Client: The target is tRNA-specific adenosine deaminase from bacteria.
Target sequence: MKREGYINWDQYFMGVAILSAMRSKDPVTQVGACIVNKRNRIVGIGYNGFPYGVEDDNYNWGKNDQWLDSKYPYVVHAEPNAILNATVPLDDSTLYVTLFPCNECAKLIIQSGIKEVVFMEDKYHERDSFVASRRMFDSSGVTYRQLDKVEVTLT
Starting nanobody, numbered sequentially along the chain: QVQLQESGGGLVQAGGSLRLSCAASRSGFEIDTVNWYRQPPGMQRELVATIMSGYLIVYADSVKGRFTISRDRARNTVYLQMNSLKPEDTGVYYCNALSEDEEGGEILEYWGQGTQVTVSS

Here is the predicted structure of the unmutated complex.
């Protein structure tokens, strides 16, 4: 008899996104992303971090009064990183992401050909940039759905 | 102005349990990350447990398997359940909360006043 209690695909791929978020050096908000094709193959993974070759030791990840000395102008979101890490076309793929995408990420998601977004957290739901994301997804035919919380623990 | 209130500290026998609470004073305050620190007598403050983004949990090695951090979103409260307490767990426990306004480019950091935990042998 096959084992009962195995996790479903949504739990599995969101778990991969969560594991990717664990690589983030951000002390406040860690985001992970996992892009999956129609055959349930992972084709891109990313987390929020500085661009390749931009040394994050030179900048403040924490509280800082000076924008140029902070992480904010430099950090790349998990979604762009996952999209750019993919080496294959992303047409009709699904993006699993731990936090609902902002408007800038939504633009890239749409342009990449991703057709579905599965997210876990939606803490900025009422902010204008996130309303804009939903408007763009609705207009472009990108679907989005919230997944119940998934937890991953490493010891 | 957001304030953090710790509670649940006290005196307990070795092997006992305590549950610490960290509550934010403002309804609707978005808590992104909550850290529990402790400061043992005569020692430096050390990280005990973290709950990040509501689902990423990390424990210090010294408390793994004995302490559990959790969040009650409805009460805007983070808990630290401390079981199998040892005299070495004695110290002042501090709640630290981080919130982020990415569009405004700001990180907001809040500290509680601390709650004493004393574990007698």
């Amino acid at each position: 008899m096959k084992r009962e209690g195995y996790i479903n695909w949504d739990q599995y791929f969101m778990g991969v996104a969560i594991l990717s978020a664990m690589r983030s050096k951000d002390p406040v908000t860690q985001v992970g992303a996992c892009i999956v094709n129609k055959r349930n193959r992972i084709v891109g993974i990313g987390y929020n971090g500085f661009p390749y070759g931009v040394e994050d030791d030179n900048y403040n990840w924490g509280k800082n009064d000076q924008w140029l000395d902070s992480k904010y102008p430099y950090v790349v979101h998990a979604e762009p990183n996952a999209i750019l890490n993919a080496t294959v076309p992303l047409d009709d793929s699904t993006l699993y992401v731990t936090l609902f995408p902002c408007n800038e990420c939504a633009k890239l998601i749409i342009q990449s050909g991703i057709k579905e977004v599965v997210f876990m957290e939606d803490k900025y739901h009422e902010r204008d940039s996130f309303v804009a994301s939903r408007r763009m997804f609705d207009s472009s035919g990108v679907t989005y759905r919230q997944l119940d919380k998934v937890e991953v623990t490493l010891t | 102005q957001v304030q953090l209130q710790e509670s649940g500290g006290g005196l307990v026998q070795a092997g006992g349990s305590l549950r610490l609470s960290c509550a934010a004073s403002r309804s609707g305050f978005e808590i992104d990350t909550v850290n529990w620190y402790r400061q043992p007598p005569g020692m430096q403050r050390e990280l005990v447990a973290t709950i990040m983004s509501g689902y990423l949990i990390v424990y210090a090695d010294s408390v793994k398997g004995r302490f559990t951090i959790s969040r009650d979103r409805a009460r805007n409260t983070v808990y630290l359940q401390m079981n199998s307490l040892k005299p070495e767990d004695t110290g002042v426990y501090y709640c630290n909360a981080l919130s982020e306004d990415e569009e405004g480019g700001e990180i907001l950091e809040y500290w509680g006043q601390g709650t004493q935990v004393t574990v007698s042998s």
All structures and outcomes here are computed by a structure prediction model, and none has been confirmed by experiment.

The first step is T33F/I107D, made on the starting design as the template. Binder Thr33, in CDR1, uses its side chain to hydrogen-bond the backbone of target Val28. Binder Ile107, in CDR3, lies against target Val28, Gly62, Lys63 and Tyr72. What does the pair do?

Consultant: It ranks far worse than the template in the prediction, so the template stays as it is. The model settles on no trustworthy pose, which leaves no new contacts to read. Asp107 probably hurts by putting a charge where a greasy side chain sat, but Phe33's share can't be separated.

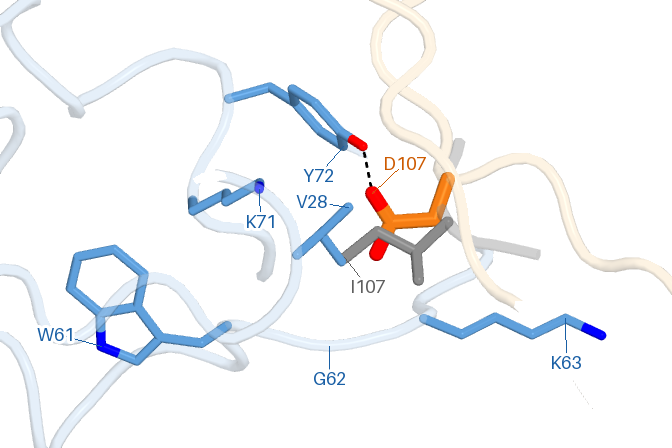
Close-up of I107D, with the old side chain gray, the new one orange and target residues including Val28, Gly62, Lys63 and Tyr72 blue. Throughout, dashed lines are the polar contacts of just the one model drawn; a bond that most other predictions lack is treated as absent in the text.

Client: Next is M52L/G54E/E100W/G105I. In CDR2, binder Met52 rests on target Gln30, and Gly54 only grazes Lys149. In CDR3, Glu100 forms a salt bridge with target Lys71, hydrogen-bonds Thr29 and Tyr72, and sits near like-charged Asp26. Gly105 just reaches Tyr72.

Consultant: Predicted binding is far weaker, and the template is kept. Again the binder has no reliable placement, so the new side chains can't be assigned contacts. A plausible cause is that Trp100 has no negative charge to offer Lys71. With four mutations together, that remains a suspicion.

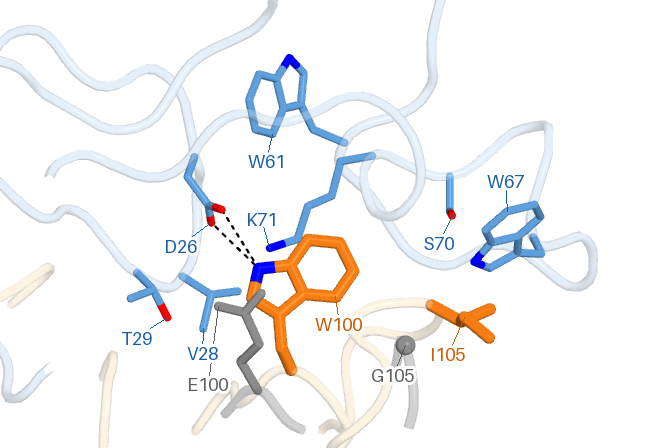
Close-up of E100W and G105I, with target residues including Val28, Thr29 and Lys71.

Client: What about S53T/Y55F/L56R, all in CDR2? Binder Ser53 hydrogen-bonds target Gln30. Tyr55 lies against Ile18, Thr98, Met120 and Glu121, and its side chain hydrogen-bonds Thr98 and the backbone of Gln30. Leu56 covers Met22 and Gln30.

Consultant: By the model, this version is far less likely to bind, and the template doesn't change. No dependable pose emerges. Arg56 may be a large part of it, since it brings a positive charge to a spot where leucine met the greasy Met22. The step doesn't isolate any of the three.

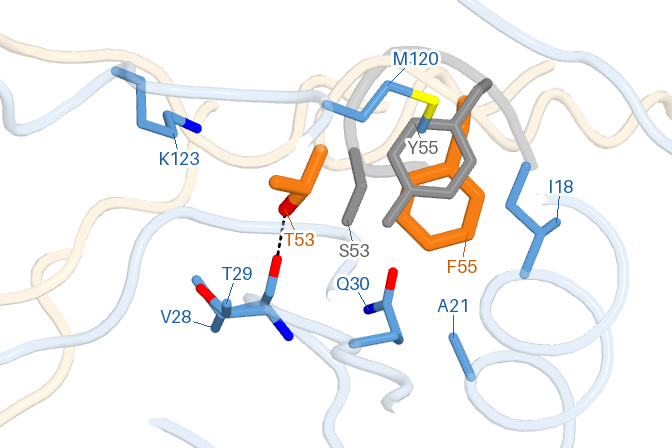
Close-up of Y55F and S53T, with target residues including Ile18, Thr29, Gln30 and Met120.

Client: Now D101P/I107V, both in CDR3. Binder Asp101 makes a salt bridge with target Arg127, and Ile107 has the contacts described earlier.

Consultant: The pair is predicted to be tolerated: it ranks about level with the template, which is retained. Pro101 loses the salt bridge but rests on Tyr72, and its backbone hydrogen-bonds Arg127. Val107 still touches Val28, Gly62 and Tyr72, though not Lys63. Elsewhere, binder Glu102 and Glu103 lose hydrogen bonds to His77 and Ser129. Valine is likely acceptable because it is greasy like isoleucine, only smaller.

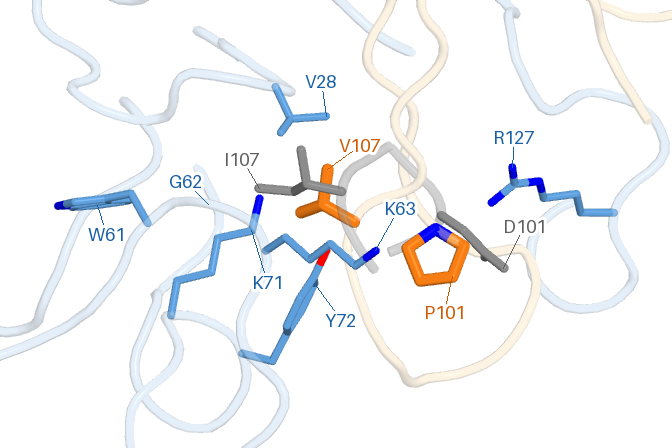
Close-up of I107V and D101P, with target residues including Val28, Gly62, Tyr72 and Arg127.

Client: The next step is T33A/S53R/L56I/I107V, still on the starting design. The old residues are familiar: Thr33 at target Val28, Ser53 at Gln30, Leu56 at Met22 and Gln30, and Ile107 in its pocket of contacts.

Consultant: This one comes out ahead in the prediction, and all four mutations enter the template. Arg53 now forms a salt bridge with target Glu121 and lies along Glu121 and Lys123, despite sharing a charge with Lys123. Ile56 sits on Ala21 and Met22, Val107 holds Val28, Gly62 and Lys63, and Ala33 makes only slight contact with Pro27 and Val28. The attraction between Arg53 and Glu121 is a reasonable explanation, but the gain belongs to the group.

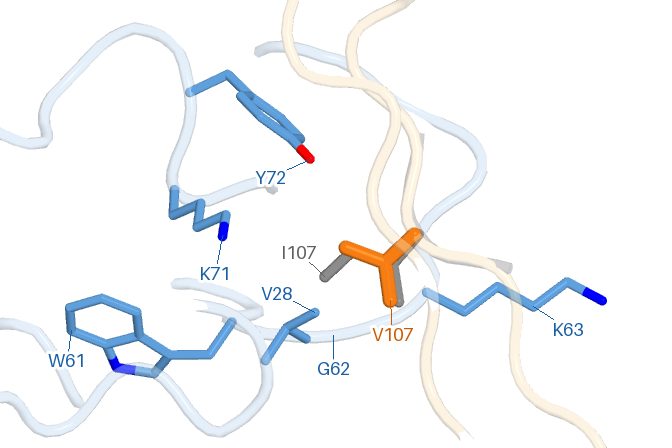
Close-up of I107V, with target residues including Val28, Gly62, Lys63 and Tyr72.

Client: On that template, consider R53H/E100W/G105W. Binder Arg53 has its new salt bridge with target Glu121. Glu100 pairs with Lys71, hydrogen-bonds Thr29 and Tyr72, and uses its backbone to bond Lys123 and Tyr124. Gly105 is only lightly in contact with Tyr72.

Consultant: The model ranks it far worse, and the template stands. It gives no confident placement, so nothing can be said about where His53 or the two tryptophans go. Losing the negative charge opposite Lys71 is again a likely problem, although three mutations share the result.

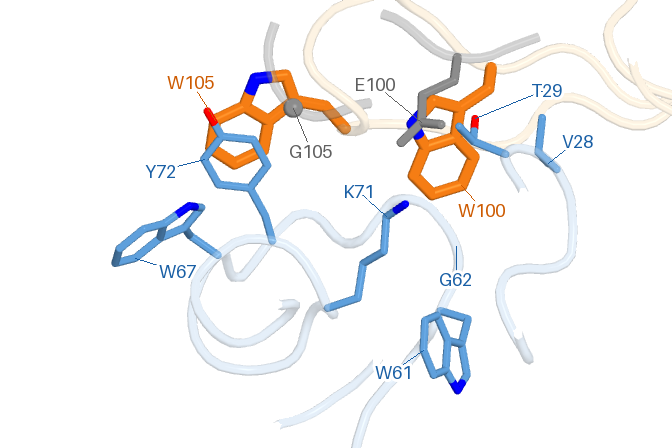
Close-up of E100W and G105W, with target residues including Thr29, Trp67, Lys71 and Tyr72.

Client: Then G54I/E106K/L108Y. Binder Gly54 makes slight contact with target Lys149 and Glu151. In CDR3, Glu106 hydrogen-bonds Tyr72 through its backbone, and Leu108 has no lasting contact with the target.

Consultant: Predicted binding is stronger, so the three mutations join the template. Ile54 now covers target Gln30, Thr98 and Met120. Lys106 keeps the backbone bond to Tyr72, and Tyr108 still has no steady contact. Nearby, binder Tyr55 gives up Ile18, Thr98 and Glu121 and gains Lys149. Ile54 probably helps by giving Met120 a greasy partner that glycine can't provide, but no mutation is tested alone.

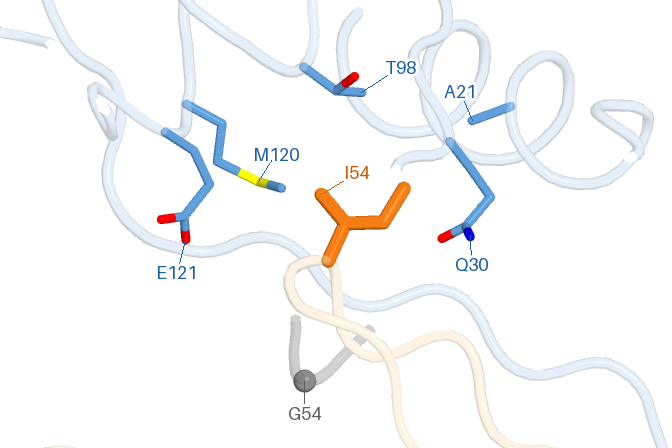
Close-up of G54I, with the old binder laid onto the new pose and target residues including Gln30, Thr98 and Met120.

Client: What happens with E30Y/D32R/E103Y? In CDR1, binder Glu30 just brushes target Lys123, while Asp32 forms a salt bridge with Lys123 and touches Val28. In CDR3, Glu103 forms a salt bridge with Arg127 and hydrogen-bonds Ser129, both side chain and backbone.

Consultant: The combination is predicted to be highly damaging, and the template is unchanged. No credible pose is found. All three mutations remove a negative charge near Lys123 or Arg127, which are both positive, and that is the probable trouble. Which loss matters most is unknown.

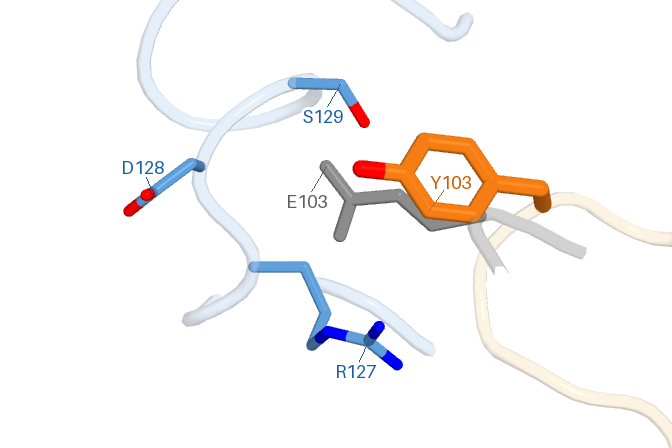
Close-up of E103Y, with the variant laid onto the earlier design's pose and target residues Arg127, Asp128 and Ser129.

Client: Two more CDR3 mutations: S99W/G104A. Binder Ser99 has only a faint contact with target Val28, and Gly104 has none that lasts.

Consultant: The pair ranks better than the template, and both mutations are carried forward. Yet Trp99 only skims Val28 and Lys123, and Ala104 still has no steady contact. These contacts don't explain the gain.

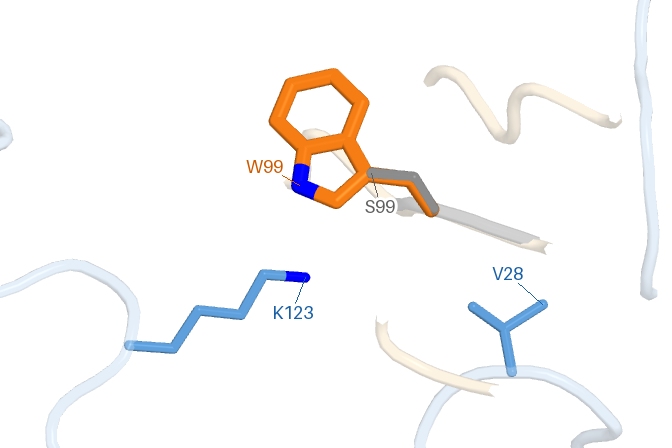
Close-up of S99W, with target residues Val28 and Lys123.

Client: Next, L98K/D101G/E102G/E103L on the updated template. Binder Leu98 sits against target Pro27 and Val28. Asp101 and Glu103 both form salt bridges with Arg127, and Glu103 also bonds Ser129. Glu102 hydrogen-bonds His77 and meets Tyr124 through packing and a backbone bond.

Consultant: It falls far behind in the prediction, and the template remains. Lys98 keeps Val28 but not Pro27. Gly101 has only a backbone hydrogen bond to Arg127, while Gly102 and Leu103 are left with marginal contacts. Stripping the acids from around Arg127 is the likeliest cost, with Lys98 as a possible contributor.

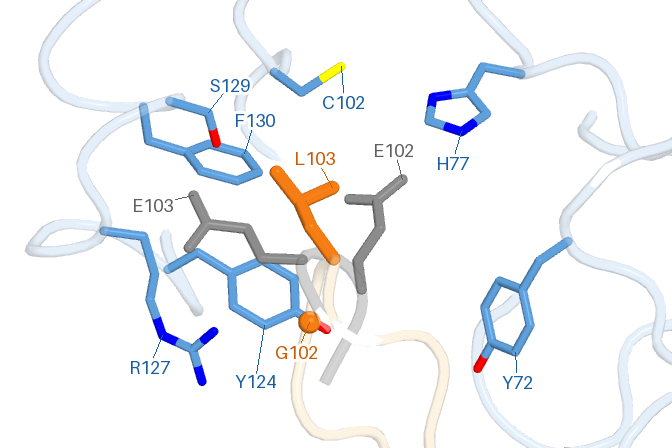
Close-up of E103L and E102G, with target residues including His77, Tyr124, Arg127 and Ser129.

Client: And L98T/E100S? Binder Leu98 still covers target Pro27 and Val28, and Glu100 still holds Lys71, Thr29 and Tyr72.

Consultant: The model makes binding far less likely, so the template is kept. Thr98 touches Val28 alone. Ser100 retains a hydrogen bond to Tyr72 and the backbone bonds to Lys123 and Tyr124, but loses Thr29 and the salt bridge with Lys71. Serine's lack of charge probably matters here, though Thr98 may contribute.

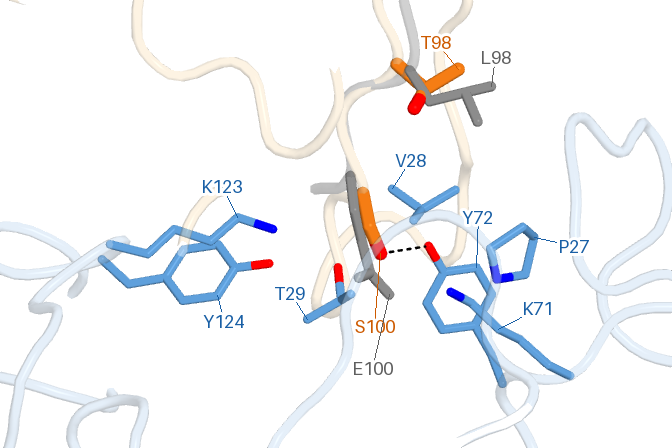
Close-up of E100S and L98T, with target residues including Pro27, Val28, Lys71 and Tyr72.

Client: Consider R53Y/E100Q/E102V/E109Y. In the current template, binder Arg53 lies on target Glu121 and Lys123 without a salt bridge. Glu100 and Glu102 are as before, and Glu109, in CDR3, rests on Lys63.

Consultant: Predicted binding is much weaker, and the template holds. Tyr53 meets target Thr29, Leu99 and Glu121. Gln100 hydrogen-bonds Thr29, Lys71, Tyr72 and Tyr124, Val102 keeps only packing on Tyr124, and Tyr109 gains a side-chain bond to the backbone of Lys63. Gln100 is close to glutamate in size and well bonded, which hints that the charge facing Lys71 counts. The other mutations keep that uncertain.

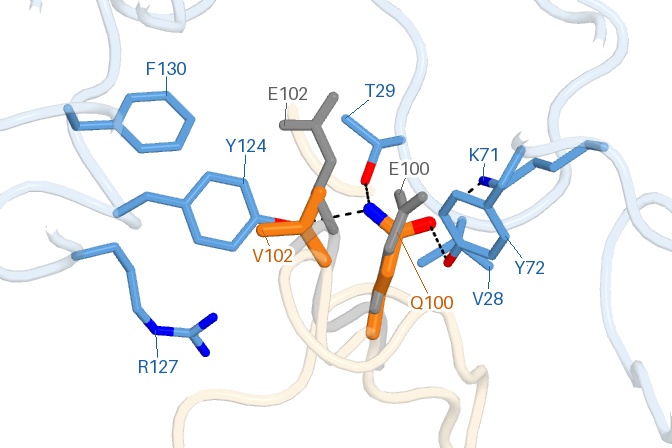
Close-up of E100Q and E102V, with target residues including Thr29, Lys71, Tyr72 and Tyr124.

Client: How does D32L/Y55Q/L98K fare? Binder Asp32 pairs with target Lys123, Tyr55 now lies against Lys149 and Glu151, and Leu98 is on Pro27 and Val28.

Consultant: Far worse than the template by the model's ranking, so nothing is adopted. Leu32 has no steady contact with the target. Gln55 hydrogen-bonds Glu151 but leaves Lys149, and Lys98 again loses Pro27. Binder Ile54 also drops Thr98 and Met120. Leucine's inability to pair with Lys123 is one likely reason among three candidates.

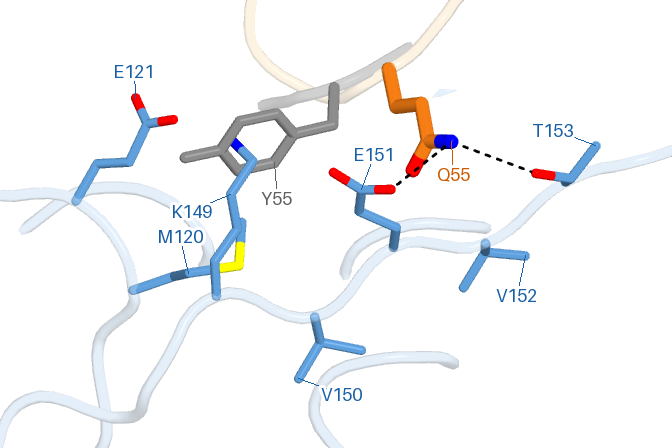
Close-up of Y55Q, with target residues including Glu121, Lys149 and Glu151.

Client: Now G105E/K106R. Both binder residues work through their backbones: Gly105 hydrogen-bonds target Asn64, and Lys106 hydrogen-bonds Tyr72.

Consultant: There is no real change in predicted binding, and the template stays. Both backbone bonds persist. Glu105 adds a side-chain hydrogen bond to Trp67 and contact with Tyr72, while binder Leu98 loses Pro27 and Val107 loses Tyr72. Arg106 is probably tolerated because it has lysine's charge and position 106 contacts the target through its backbone.

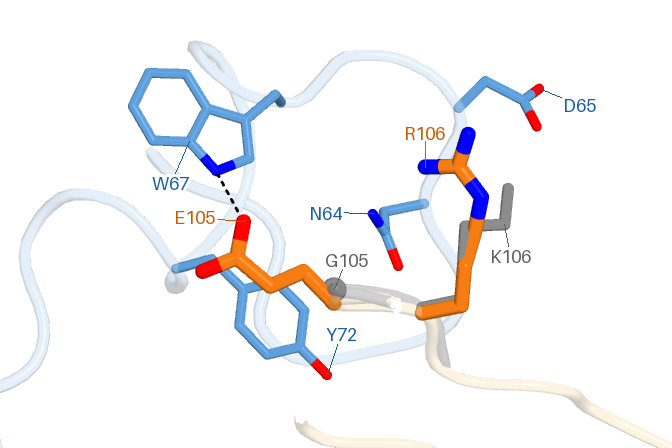
Close-up of K106R and G105E, with target residues Asn64, Asp65, Trp67 and Tyr72.

Client: The next step is I54G/W99S/G105E/V107I. Binder Ile54 covers target Gln30, Thr98 and Met120, Trp99 skims Val28 and Lys123, Gly105 bonds Asn64, and Val107 lies on Val28, Gly62, Lys63 and Tyr72.

Consultant: It comes out behind the template, which is retained. Gly54 has just a backbone hydrogen bond to Lys149, and Ser99 only a slight touch on Val28. Glu105 again reaches Trp67, and Ile107 keeps all of valine's contacts. Binder Tyr55 loses Lys149 and Glu151. The missing greasy side chain at 54 is a likely cause, but the return to Ser99 could matter too.

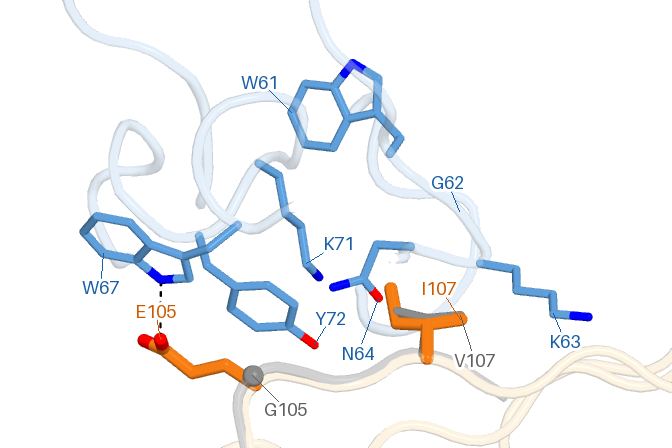
Close-up of V107I and G105E, with target residues including Val28, Gly62, Asn64 and Trp67.

Client: And R53V/I54V/Y55W/V107S? Binder Arg53 lies on target Glu121 and Lys123, Tyr55 on Lys149 and Glu151, and Ile54 and Val107 are as just described.

Consultant: This is predicted to be severely damaging, and the template doesn't move. Val53 keeps only Lys123, and Val54 only Thr98. Trp55 hydrogen-bonds Glu121 and touches Lys149. Ser107 bonds the backbones of Gly62 and Lys63 but loses Val28. A polar side chain in that greasy spot is a plausible fault, shared with three other changes.

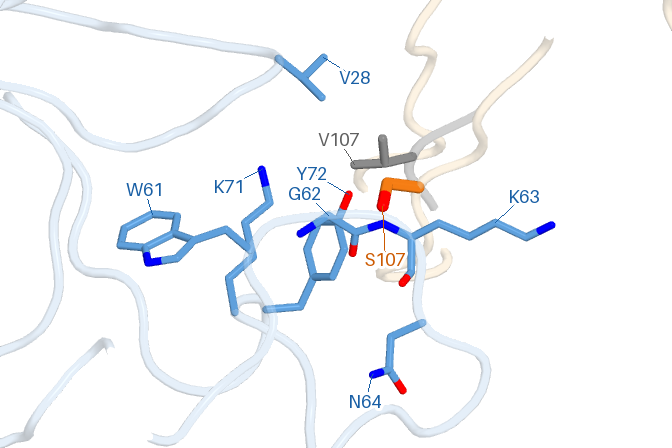
Close-up of V107S, with target residues including Val28, Gly62, Lys63 and Tyr72.

Client: That is the last step. Which design is best overall?

Consultant: The template formed by adding S99W/G104A. It ranks far better than the starting design in the prediction, and carries T33A/S53R/G54I/L56I/S99W/G104A/E106K/I107V/L108Y.
Final nanobody: QVQLQESGGGLVQAGGSLRLSCAASRSGFEIDAVNWYRQPPGMQRELVATIMRIYIIVYADSVKGRFTISRDRARNTVYLQMNSLKPEDTGVYYCNALWEDEEAGKVYEYWGQGTQVTVSS

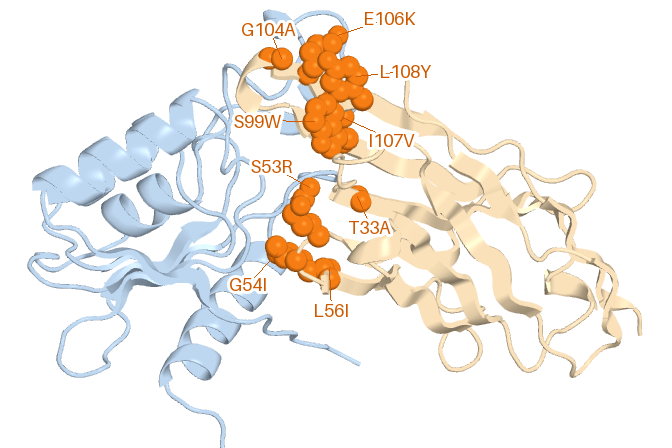
The whole final complex, with the target pale blue, the binder pale orange and the side chains that differ from the start shown as orange spheres.

Client: So what does this target want from a binder?

Consultant: The predictions favor acids in CDR3 facing the target's positive residues. Glu100 opposite Lys71 is the most consistent case: tryptophan, serine and glutamine all appear in far weaker combinations. Asp101 and Glu103 face Arg127, and Glu102 reaches His77 and Tyr124. Position 101 has some latitude, since proline is tolerated alongside I107V. In CDR1, Asp32 suits Lys123, and arginine or leucine there falls in poorly ranked groups.

Greasy side chains are favored at 107 against Val28 and Gly62, at 98 against Pro27 and Val28, at 54 against Met120, and at 56 against Ala21 and Met22. Valine or isoleucine seems to serve at 107, while aspartate and serine are best avoided. So are lysine or threonine at 98 and arginine at 56.

Arg53, near Glu121, and Tyr55, near Lys149 and Glu151, look worth keeping, because every replacement tried for either sits in a much worse group. Positions 105 and 106 contact the target largely through their backbones and accept G105E/K106R, but bulky isoleucine or tryptophan at 105 appears only in failing combinations. Trp99 accompanies a gain that its contacts don't explain.

Nearly all of this comes from mutations made together, so each preference is a lead to test one position at a time.